# Tracing substitutions in a nanobody against an Imm-5-like domain

The target was an Imm-5-like domain-containing protein, possibly just one domain of it.

Target sequence: MDKLTFLLPEEISLLTKDEVIHRLIRFLSMSPCCLDEGIKDALKILVNYLEENITVFHARKRAFQIHQEAREETDPYKKMIKRACGHIVSTIHVKTHALRAIDYLNKALRLKEGNLHD

Starting nanobody, numbered sequentially rather than by an antibody scheme: EVQLVESGGGLVQPGGSLRLSCAASGSISGFLRMAWYRQAPGKGRELVAGIVDDSYTDYADSVKGRFTISRDNAKNTLYLQMNSLRPEDTAVYYCAFIQLRPGTNIRLRYWGQGTLVTVSS

Backbone model:
């Protein structure tokens, strides 16, 4: 089971927000996690932002909604995926959310591995 | 400074096919996002299909399964294969490329002049 490895914090500090968003879209699109419908929806929001079809304000509202859905989610795996989606969208506001998104995706992967041991 | 020229539009019967091309005056490998938009008479411009690098594609719901976006870096060209065309696909089709000025959040957007697609019997 491969750990997802994105850019290091020092690499992200050298990039602009839009450069980080571009790399995040490419990274997630090439990952098996992009089959999840929540991840697909979050990627669509990033692309719509690059196309100037949505605003930072709209993206923040969507991120808050996603984080609320995660709070209400009882399945640990689905909860980690929803938290990752909230951070993917939050990258539009602050670029370092991309790192938190990857952290939550890796937590979700570990939960799947834990199920295999039981 | 990058110029985009669309071609391949025309008149076609319902159910027919067209392949649109968007030739760039320079390398397309440096662009953040490339997309096809369309504008029907009296309507706003809408996204039809888009691509990021070679890995992410997205489509308007109305064209999913009928249209395919692709690119050829060697020819510096973006394509839109349009199958099973309908009268409601009638529009002027534009290609649009987004380039990020390095080290900034400045997005440079380039538009072609457009190519007319008419789907009618």
């Amino acid at each position: 089971m491969d750990k997802l490895t994105f850019l290091l914090p020092e690499e992200i500090s050298l990039l602009t927000k839009d450069e980080v968003i571009h790399r995040l879209i490419r990274f997630l699109s090439m990952s098996p996690c992009c089959l999840d419908e929540g991840i697909k929806d979050a990627l669509k929001i990033l692309v719509n932002y690059l196309e100037e079809n949505i605003t930072v304000f709209h993206a923040r509202k969507r991120a808050f909604q996603i984080h609320q859905e995660a709070r209400e989610e009882t399945d640990p795996y689905k909860k980690m995926i929803k938290r990752a989606c909230g951070h993917i969208v939050s990258t539009i506001h602050v670029k370092t959310h991309a790192l938190r998104a990857i952290d939550y995706l890796n937590k979700a992967l570990r939960l799947k591995e834990g199920n295999l041991h039981d | 400074e990058v110029q985009l020229v669309e071609s391949g539009g025309g008149l076609v019967q319902p159910g027919g096919s067209l392949r649109l091309s968007c030739a760039a005056s320079g390398s397309i490998s440096g662009f953040l996002r490339m997309a096809w938009y369309r504008q029907a008479p009296g309507k706003g411009r809408e996204l039809v299909a888009g691509i990021v690098d070679d890995s992410y594609t997205d489509y308007a719901d109305s064209v999913k399964g009928r249209f395919t976006i692709s690119r050829d870096n060697a020819k510096n060209t973006l394509y839109l294969q349009m199958n099973s065309l309908r009268p409601e696909d009638t529009a002027v089709y534009y290609c649009a490329f987004i380039q990020l000025r390095p080290g900034t959040n400045i997005r440079l957007r380039y538009w072609g002049q457009g190519t007319l697609v008419t789907v009618s019997s």

All structures and binding outcomes below are computed predictions, not measurements.

## 1. Glycine 103 to serine and arginine 107 to lysine

In the binder's CDR3 loop, the Gly103 backbone hydrogen-bonded to target Glu19. Binder Arg107 formed salt bridges with target Asp18 and Glu52 and hydrogen-bonded to the backbone of target Tyr49. With both substitutions, predicted affinity declined from the starting design, which remained the current lead.

Ser103 made no steady contact, and Lys107 kept the backbone bond and packed on target Asp18 but formed no salt bridge. Binder Leu100, Thr104 and Asn105 also lost contacts, suggesting a disturbed loop, though neither substitution could be singled out.

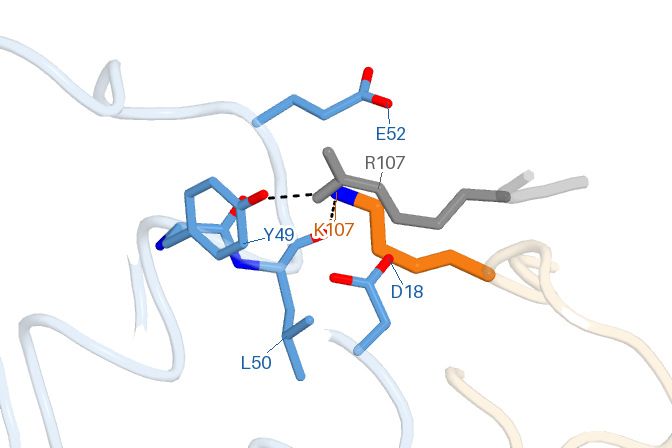
Arginine 107 to lysine, with the old side chain gray, the new one orange, and target Asp18, Tyr49, Leu50 and Glu52 blue. Dashes in these pictures mark polar contacts in a single prediction; the discussion ignores those that don't recur across predictions.

## 2. Glutamine 99 to phenylalanine

Binder Gln99, in CDR3, had no steady contact with the target. Carrying phenylalanine there, the modeled complex appeared more stable, and this variant became the current lead.

Phe99 had no steady contact either, but binder Asp53 now packed on target His22, and binder Ser55 on target Arg26. Any benefit was probably indirect.

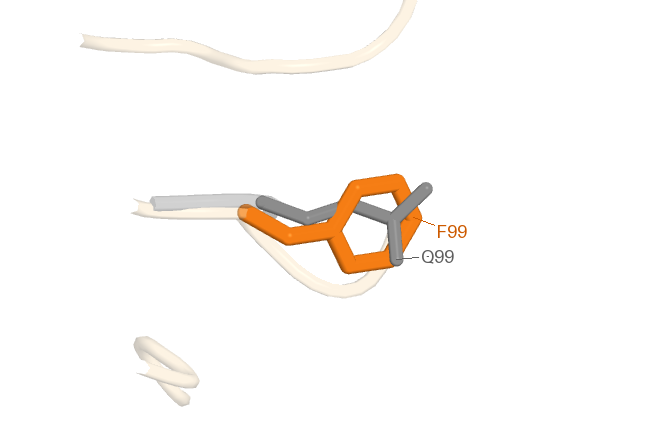
Glutamine 99 to phenylalanine, with no target residue near enough to draw.

## 3. Aspartate 53 to glutamate and asparagine 105 to histidine

Binder Asp53, in CDR2, packed against and hydrogen-bonded to target His22 and formed a salt bridge with target Arg26. Binder Asn105, in CDR3, lay against target Asp18 and bonded to its backbone. The altered binder was predicted to bind far less readily than the current lead.

Glu53 kept the salt bridge but lost target His22, while His105 only packed on target Thr16. Neighboring contacts rearranged too. Both sites may need short polar side chains to place their hydrogen bonds.

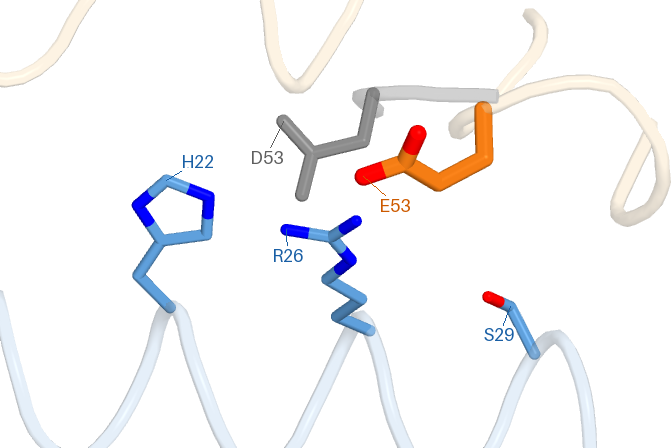
Aspartate 53 to glutamate, with target His22, Arg26 and Ser29.

## 4. Tyrosine 56 to asparagine and isoleucine 98 to histidine

Binder Tyr56, in CDR2, covered Ile25, Leu43 and Val47 on the target's helices, and binder Ile98, in CDR3, rested on target Glu51. Against the current lead, this variant lost heavily on predicted affinity.

It could not be placed reliably on the target, so its contacts were unknown. Both substitutions removed nonpolar packing surface, and either could have been responsible.

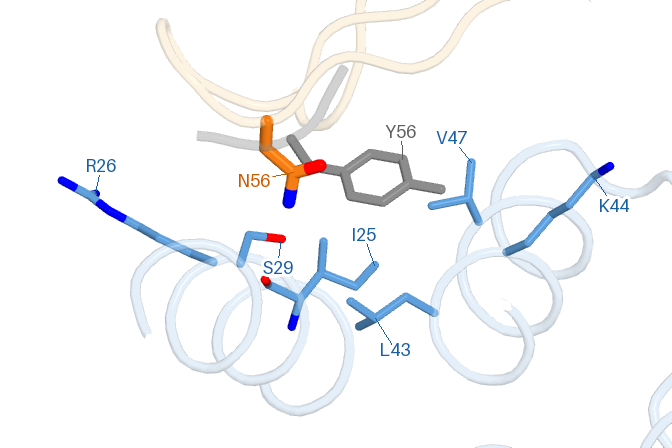
Tyrosine 56 to asparagine, overlaid on the earlier pose, with target Ile25, Arg26, Ser29, Leu43, Lys44 and Val47.

## 5. Leucine 100 to proline and threonine 104 to isoleucine

In CDR3, binder Leu100 packed against target Asp18 and Glu19, and the backbone of binder Thr104 hydrogen-bonded to target Thr16. Owing to the pair of substitutions, the complex was predicted to weaken.

The binder shifted, with Pro100 making a backbone hydrogen bond to target His22 and Ile104 just grazing that residue. Binder Leu32 moved from target His22 and Leu50 to Ile25 and Arg26. Proline restricts the backbone and may have reshaped the loop, but it was not tested alone.

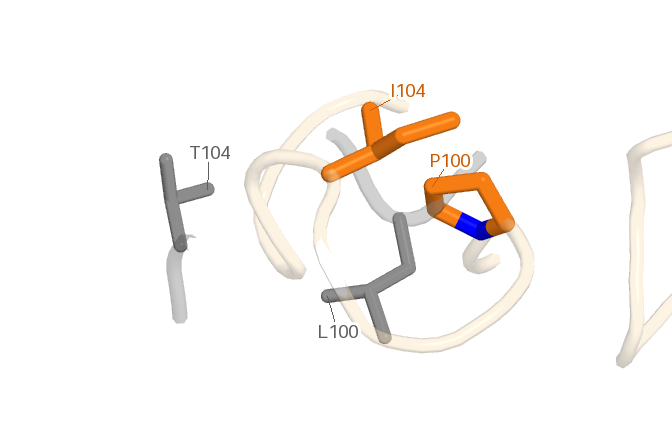
Leucine 100 to proline and threonine 104 to isoleucine, with the old binder overlaid on the new pose and no target residue near enough to draw.

## 6. Valine 52 to isoleucine

Binder Val52, in CDR2, sat against target Ile25. With isoleucine, predicted affinity showed little departure from the current lead, so valine stayed.

Ile52 touched the same residue, while binder Ser55 lost its contact with target Arg26. The site seemed to accept an extra carbon without rewarding it.

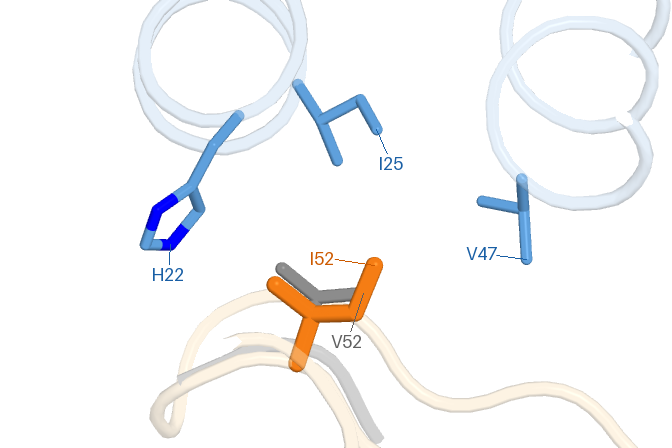
Valine 52 to isoleucine, with target His22, Ile25 and Val47.

## 7. Tyrosine 56 to isoleucine

This variant changed only binder Tyr56, the ring over target Ile25, Leu43 and Val47. With isoleucine in its place, the modeled complex appeared far less stable than the current lead.

No dependable binding pose emerged. Hydrophobicity alone was apparently insufficient, perhaps because a short, branched side chain cannot span the patch as a broad ring does.

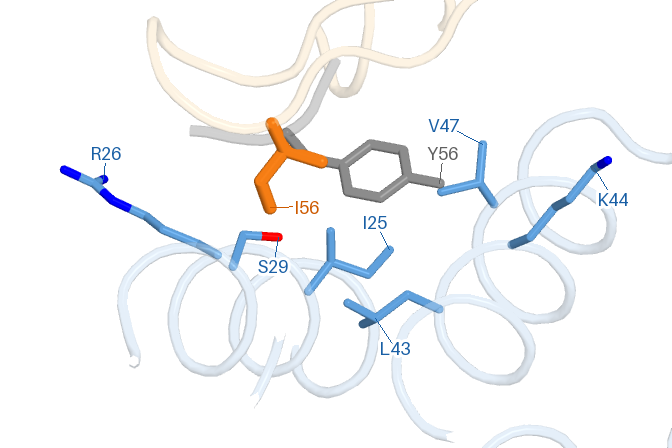
Tyrosine 56 to isoleucine, overlaid on the earlier pose, with target Ile25, Arg26, Ser29, Leu43, Lys44 and Val47.

## 8. Tyrosine 56 to glycine

Here binder Tyr56, on that same nonpolar patch, became glycine. The binder was now expected to bind the target much less readily.

Its position on the target was again uncertain. Glycine has no side chain to clash, so lost packing was a likelier cause than crowding, possibly compounded by a more flexible loop.

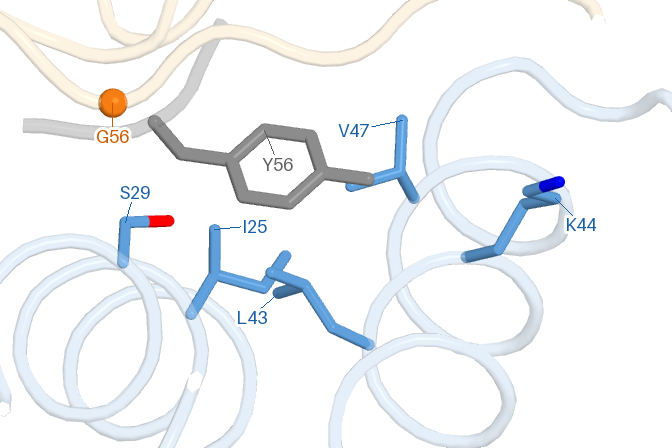
Tyrosine 56 to glycine, with target Ile25, Ser29, Leu43, Lys44 and Val47.

## 9. Leucine 100 to arginine

Binder Leu100 lay against the acidic target residues Asp18 and Glu19. Against the current lead, the arginine variant lost on predicted affinity.

Arg100 packed on target Glu19 and formed a salt bridge with it, but binder Gly103 lost its backbone bond to that residue. Binder Asp53 also lost its hydrogen bond to target His22, and binder Leu32 traded target Leu50 for Asp18. The new charge pair apparently did not repay the disruption.

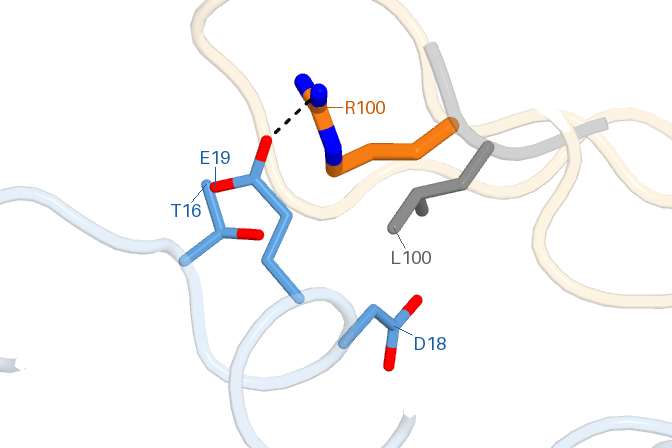
Leucine 100 to arginine, with target Thr16, Asp18 and Glu19.

## 10. Leucine 32 to glutamine and tyrosine 56 to arginine

Binder Leu32, in CDR1, touched target His22 and Leu50, while binder Tyr56 covered target Ile25, Leu43 and Val47. With these substitutions, the modeled complex weakened sharply.

The prediction settled on no trustworthy arrangement. Both changes offered polar groups to largely nonpolar sites, but losing the tyrosine could have sufficed, leaving the effect of Gln32 unknown.

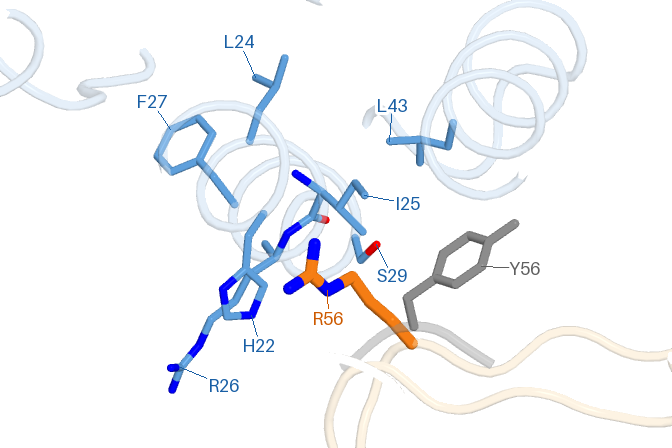
Tyrosine 56 to arginine, overlaid on the earlier pose, with target His22, Leu24, Ile25, Arg26, Phe27, Ser29 and Leu43.

## 11. Arginine 107 to lysine

Binder Arg107 formed salt bridges with target Asp18 and Glu52, packed on target Tyr49 and Leu50, and bonded to the Tyr49 backbone. With lysine alone, predicted affinity improved, and Lys107 joined Phe99 in the current lead.

Lys107 kept the salt bridge to target Asp18 and lay against Leu50 and Glu52, while binder Asn105 gained a hydrogen bond to target Thr16. The slimmer cation may have let the loop settle. This pointed to Ser103 as the liability in variant 1, although that variant also lacked Phe99.

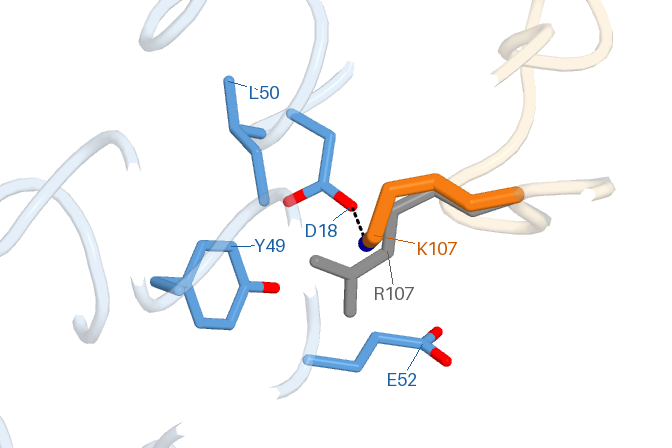
Arginine 107 to lysine, with target Asp18, Tyr49, Leu50 and Glu52.

## 12. Isoleucine 106 to threonine

Binder Ile106, in CDR3, made no lasting contact with the target. Carrying threonine, the modeled complex appeared less stable than the current lead.

Thr106 made none either, so the contacts did not explain the decline.

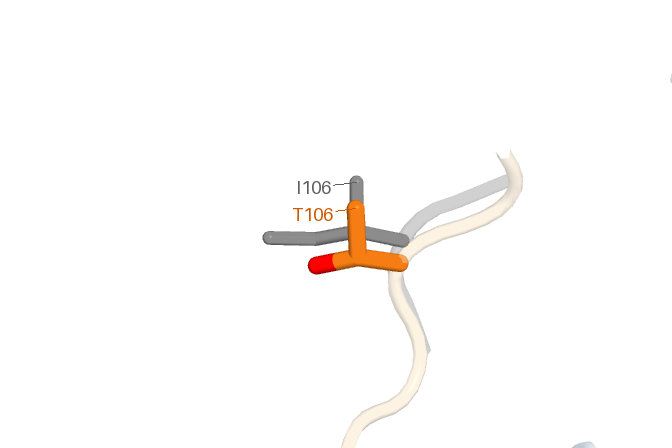
Isoleucine 106 to threonine, with no target residue near enough to draw.

## 13. Asparagine 105 to aspartate

Binder Asn105 hydrogen-bonded to target Thr16 and to the backbone of target Asp18, against which it also packed. With aspartate, the binder was predicted to bind less readily.

Asp105 lost those bonds and put a negative charge near target Asp18. Because the two side chains are nearly the same shape, repulsion and the loss of the amide donor were the likely causes.

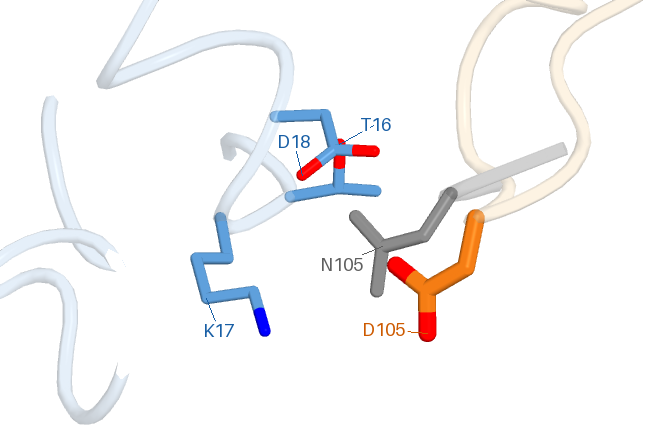
Asparagine 105 to aspartate, with target Thr16, Lys17 and Asp18.

## 14. Leucine 32 to isoleucine and leucine 108 to lysine

Binder Leu32 packed against target His22 and Leu50, whereas binder Leu108, in CDR3, had no steady target contact. This variant won on predicted affinity and became the current lead, carrying both substitutions forward.

Ile32 kept the same partners, Lys108 found none, and binder Ser55 gained a hydrogen bond to target Ser29. Subtly better packing or a more favorable surface charge might have helped, but neither substitution was isolated.

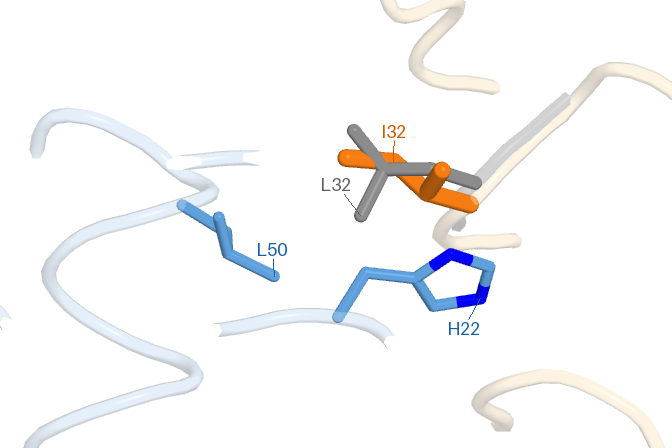
Leucine 32 to isoleucine, with target His22 and Leu50.

## 15. Asparagine 105 to glutamate

Binder Asn105 now hydrogen-bonded to target Thr16 and the backbones of target Lys17 and Asp18. Owing to the glutamate, the complex was predicted to weaken greatly.

Glu105 only brushed target Thr16, and binder Thr104 lost its backbone bond there. New polar contacts from binder Lys107 to target Leu50 and Glu52 did not compensate. As with histidine and aspartate, the replacement seemed unable to reproduce asparagine's hydrogen bonds.

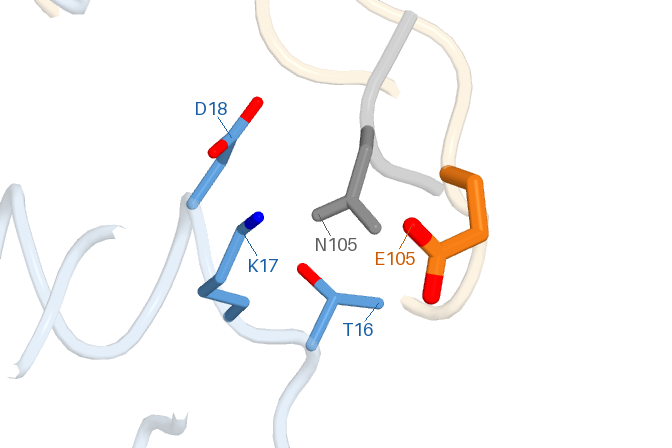
Asparagine 105 to glutamate, with target Thr16, Lys17 and Asp18.

## 16. Serine 55 to glycine and tyrosine 56 to asparagine

In CDR2, binder Ser55 hydrogen-bonded to target Ser29 and touched Met30, while binder Tyr56 packed on target Ile25, Ser29, Leu43 and Val47. Predicted affinity declined steeply from the current lead.

No reliable pose was found. That matched every other replacement of Tyr56, so the cost of Gly55 could not be judged.

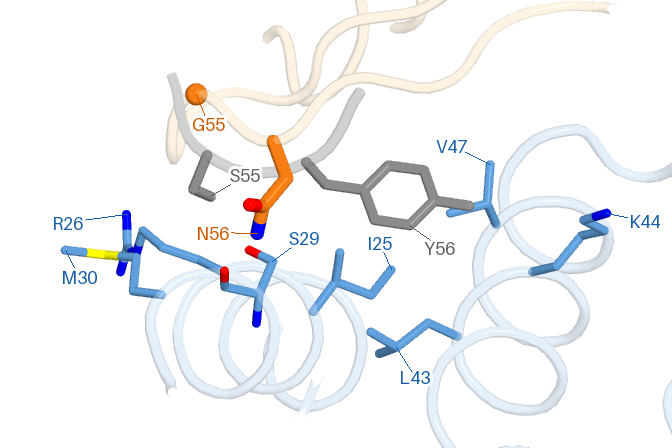
Serine 55 to glycine and tyrosine 56 to asparagine, overlaid on the earlier pose, with target Ile25, Arg26, Ser29, Met30, Leu43, Lys44 and Val47.

## 17. Leucine 100 to arginine

Binder Leu100 still rested on target Asp18 and Glu19, now in a binder with Ile32, Lys107 and Lys108. Carrying arginine, the modeled complex appeared far less stable than the current lead.

Arg100 kept both contacts and added a salt bridge to target Glu19. However, binder Ser55 lost its hydrogen bond to target Ser29, binder Tyr56 lost its packing there, and binder Asn105 lost its bond to the target Lys17 backbone. As in variant 9, accommodating arginine seemed to cost contacts elsewhere.

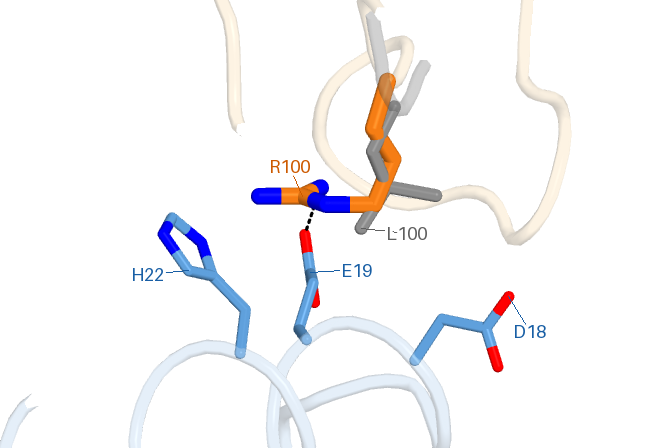
Leucine 100 to arginine, with target Asp18, Glu19 and His22.

## 18. Arginine 33 to phenylalanine and asparagine 105 to aspartate

Binder Arg33, in CDR1, packed on target Val47 and Glu51 and formed a salt bridge with the latter. Binder Asn105 bonded to target Thr16, Lys17 and Asp18. With both replaced, the binder was expected to bind far less readily.

The complex could not be modeled with confidence. Asp105 had already been unfavorable alone, and removing the salt bridge may have added to the loss.

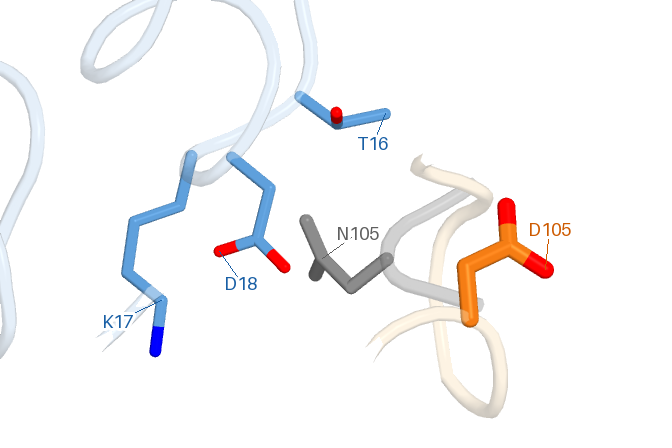
Asparagine 105 to aspartate, overlaid on the earlier pose, with target Thr16, Lys17 and Asp18.

## The final design and what the predictions favor

The best design was variant 14, which combined leucine 32 to isoleucine, glutamine 99 to phenylalanine, arginine 107 to lysine and leucine 108 to lysine. Its interface was modeled confidently, and its predicted binding was far better than that of the starting design.

Final sequence: EVQLVESGGGLVQPGGSLRLSCAASGSISGFIRMAWYRQAPGKGRELVAGIVDDSYTDYADSVKGRFTISRDNAKNTLYLQMNSLRPEDTAVYYCAFIFLRPGTNIKKRYWGQGTLVTVSS

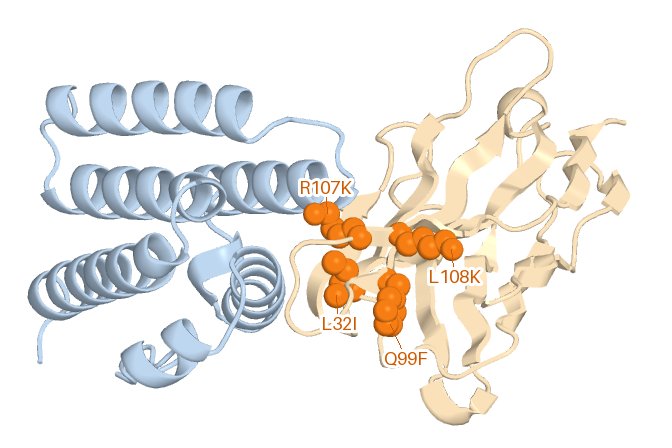
The whole final complex, with the target pale blue, the binder pale orange and the side chains that differ from the start as orange spheres.

The predictions most clearly favored binder Tyr56, a broad ring over target Ile25, Leu43 and Val47, and binder Asn105, a short neutral amide bonding to target Thr16 through Asp18. Around these, they favored aliphatic binder residues: Ile32 against target His22 and Leu50, Val52 or Ile52 against target Ile25, and Leu100 against target Asp18 and Glu19.

The preferred design paired binder Arg33 with target Glu51, binder Asp53 with target Arg26, and binder Lys107 with target Asp18, though of these positions only 107 was varied alone. It also kept the backbone bonds from binder Gly103 and Thr104 to target Glu19 and Thr16. Binder Phe99 and Ile106 were favored without any steady target contact, so residues outside the interface also deserve attention.

The predictions argued against giving up the binder's ring at position 56, placing an acid at 105, or introducing arginine at 100, where a new salt bridge came with losses elsewhere in the interface.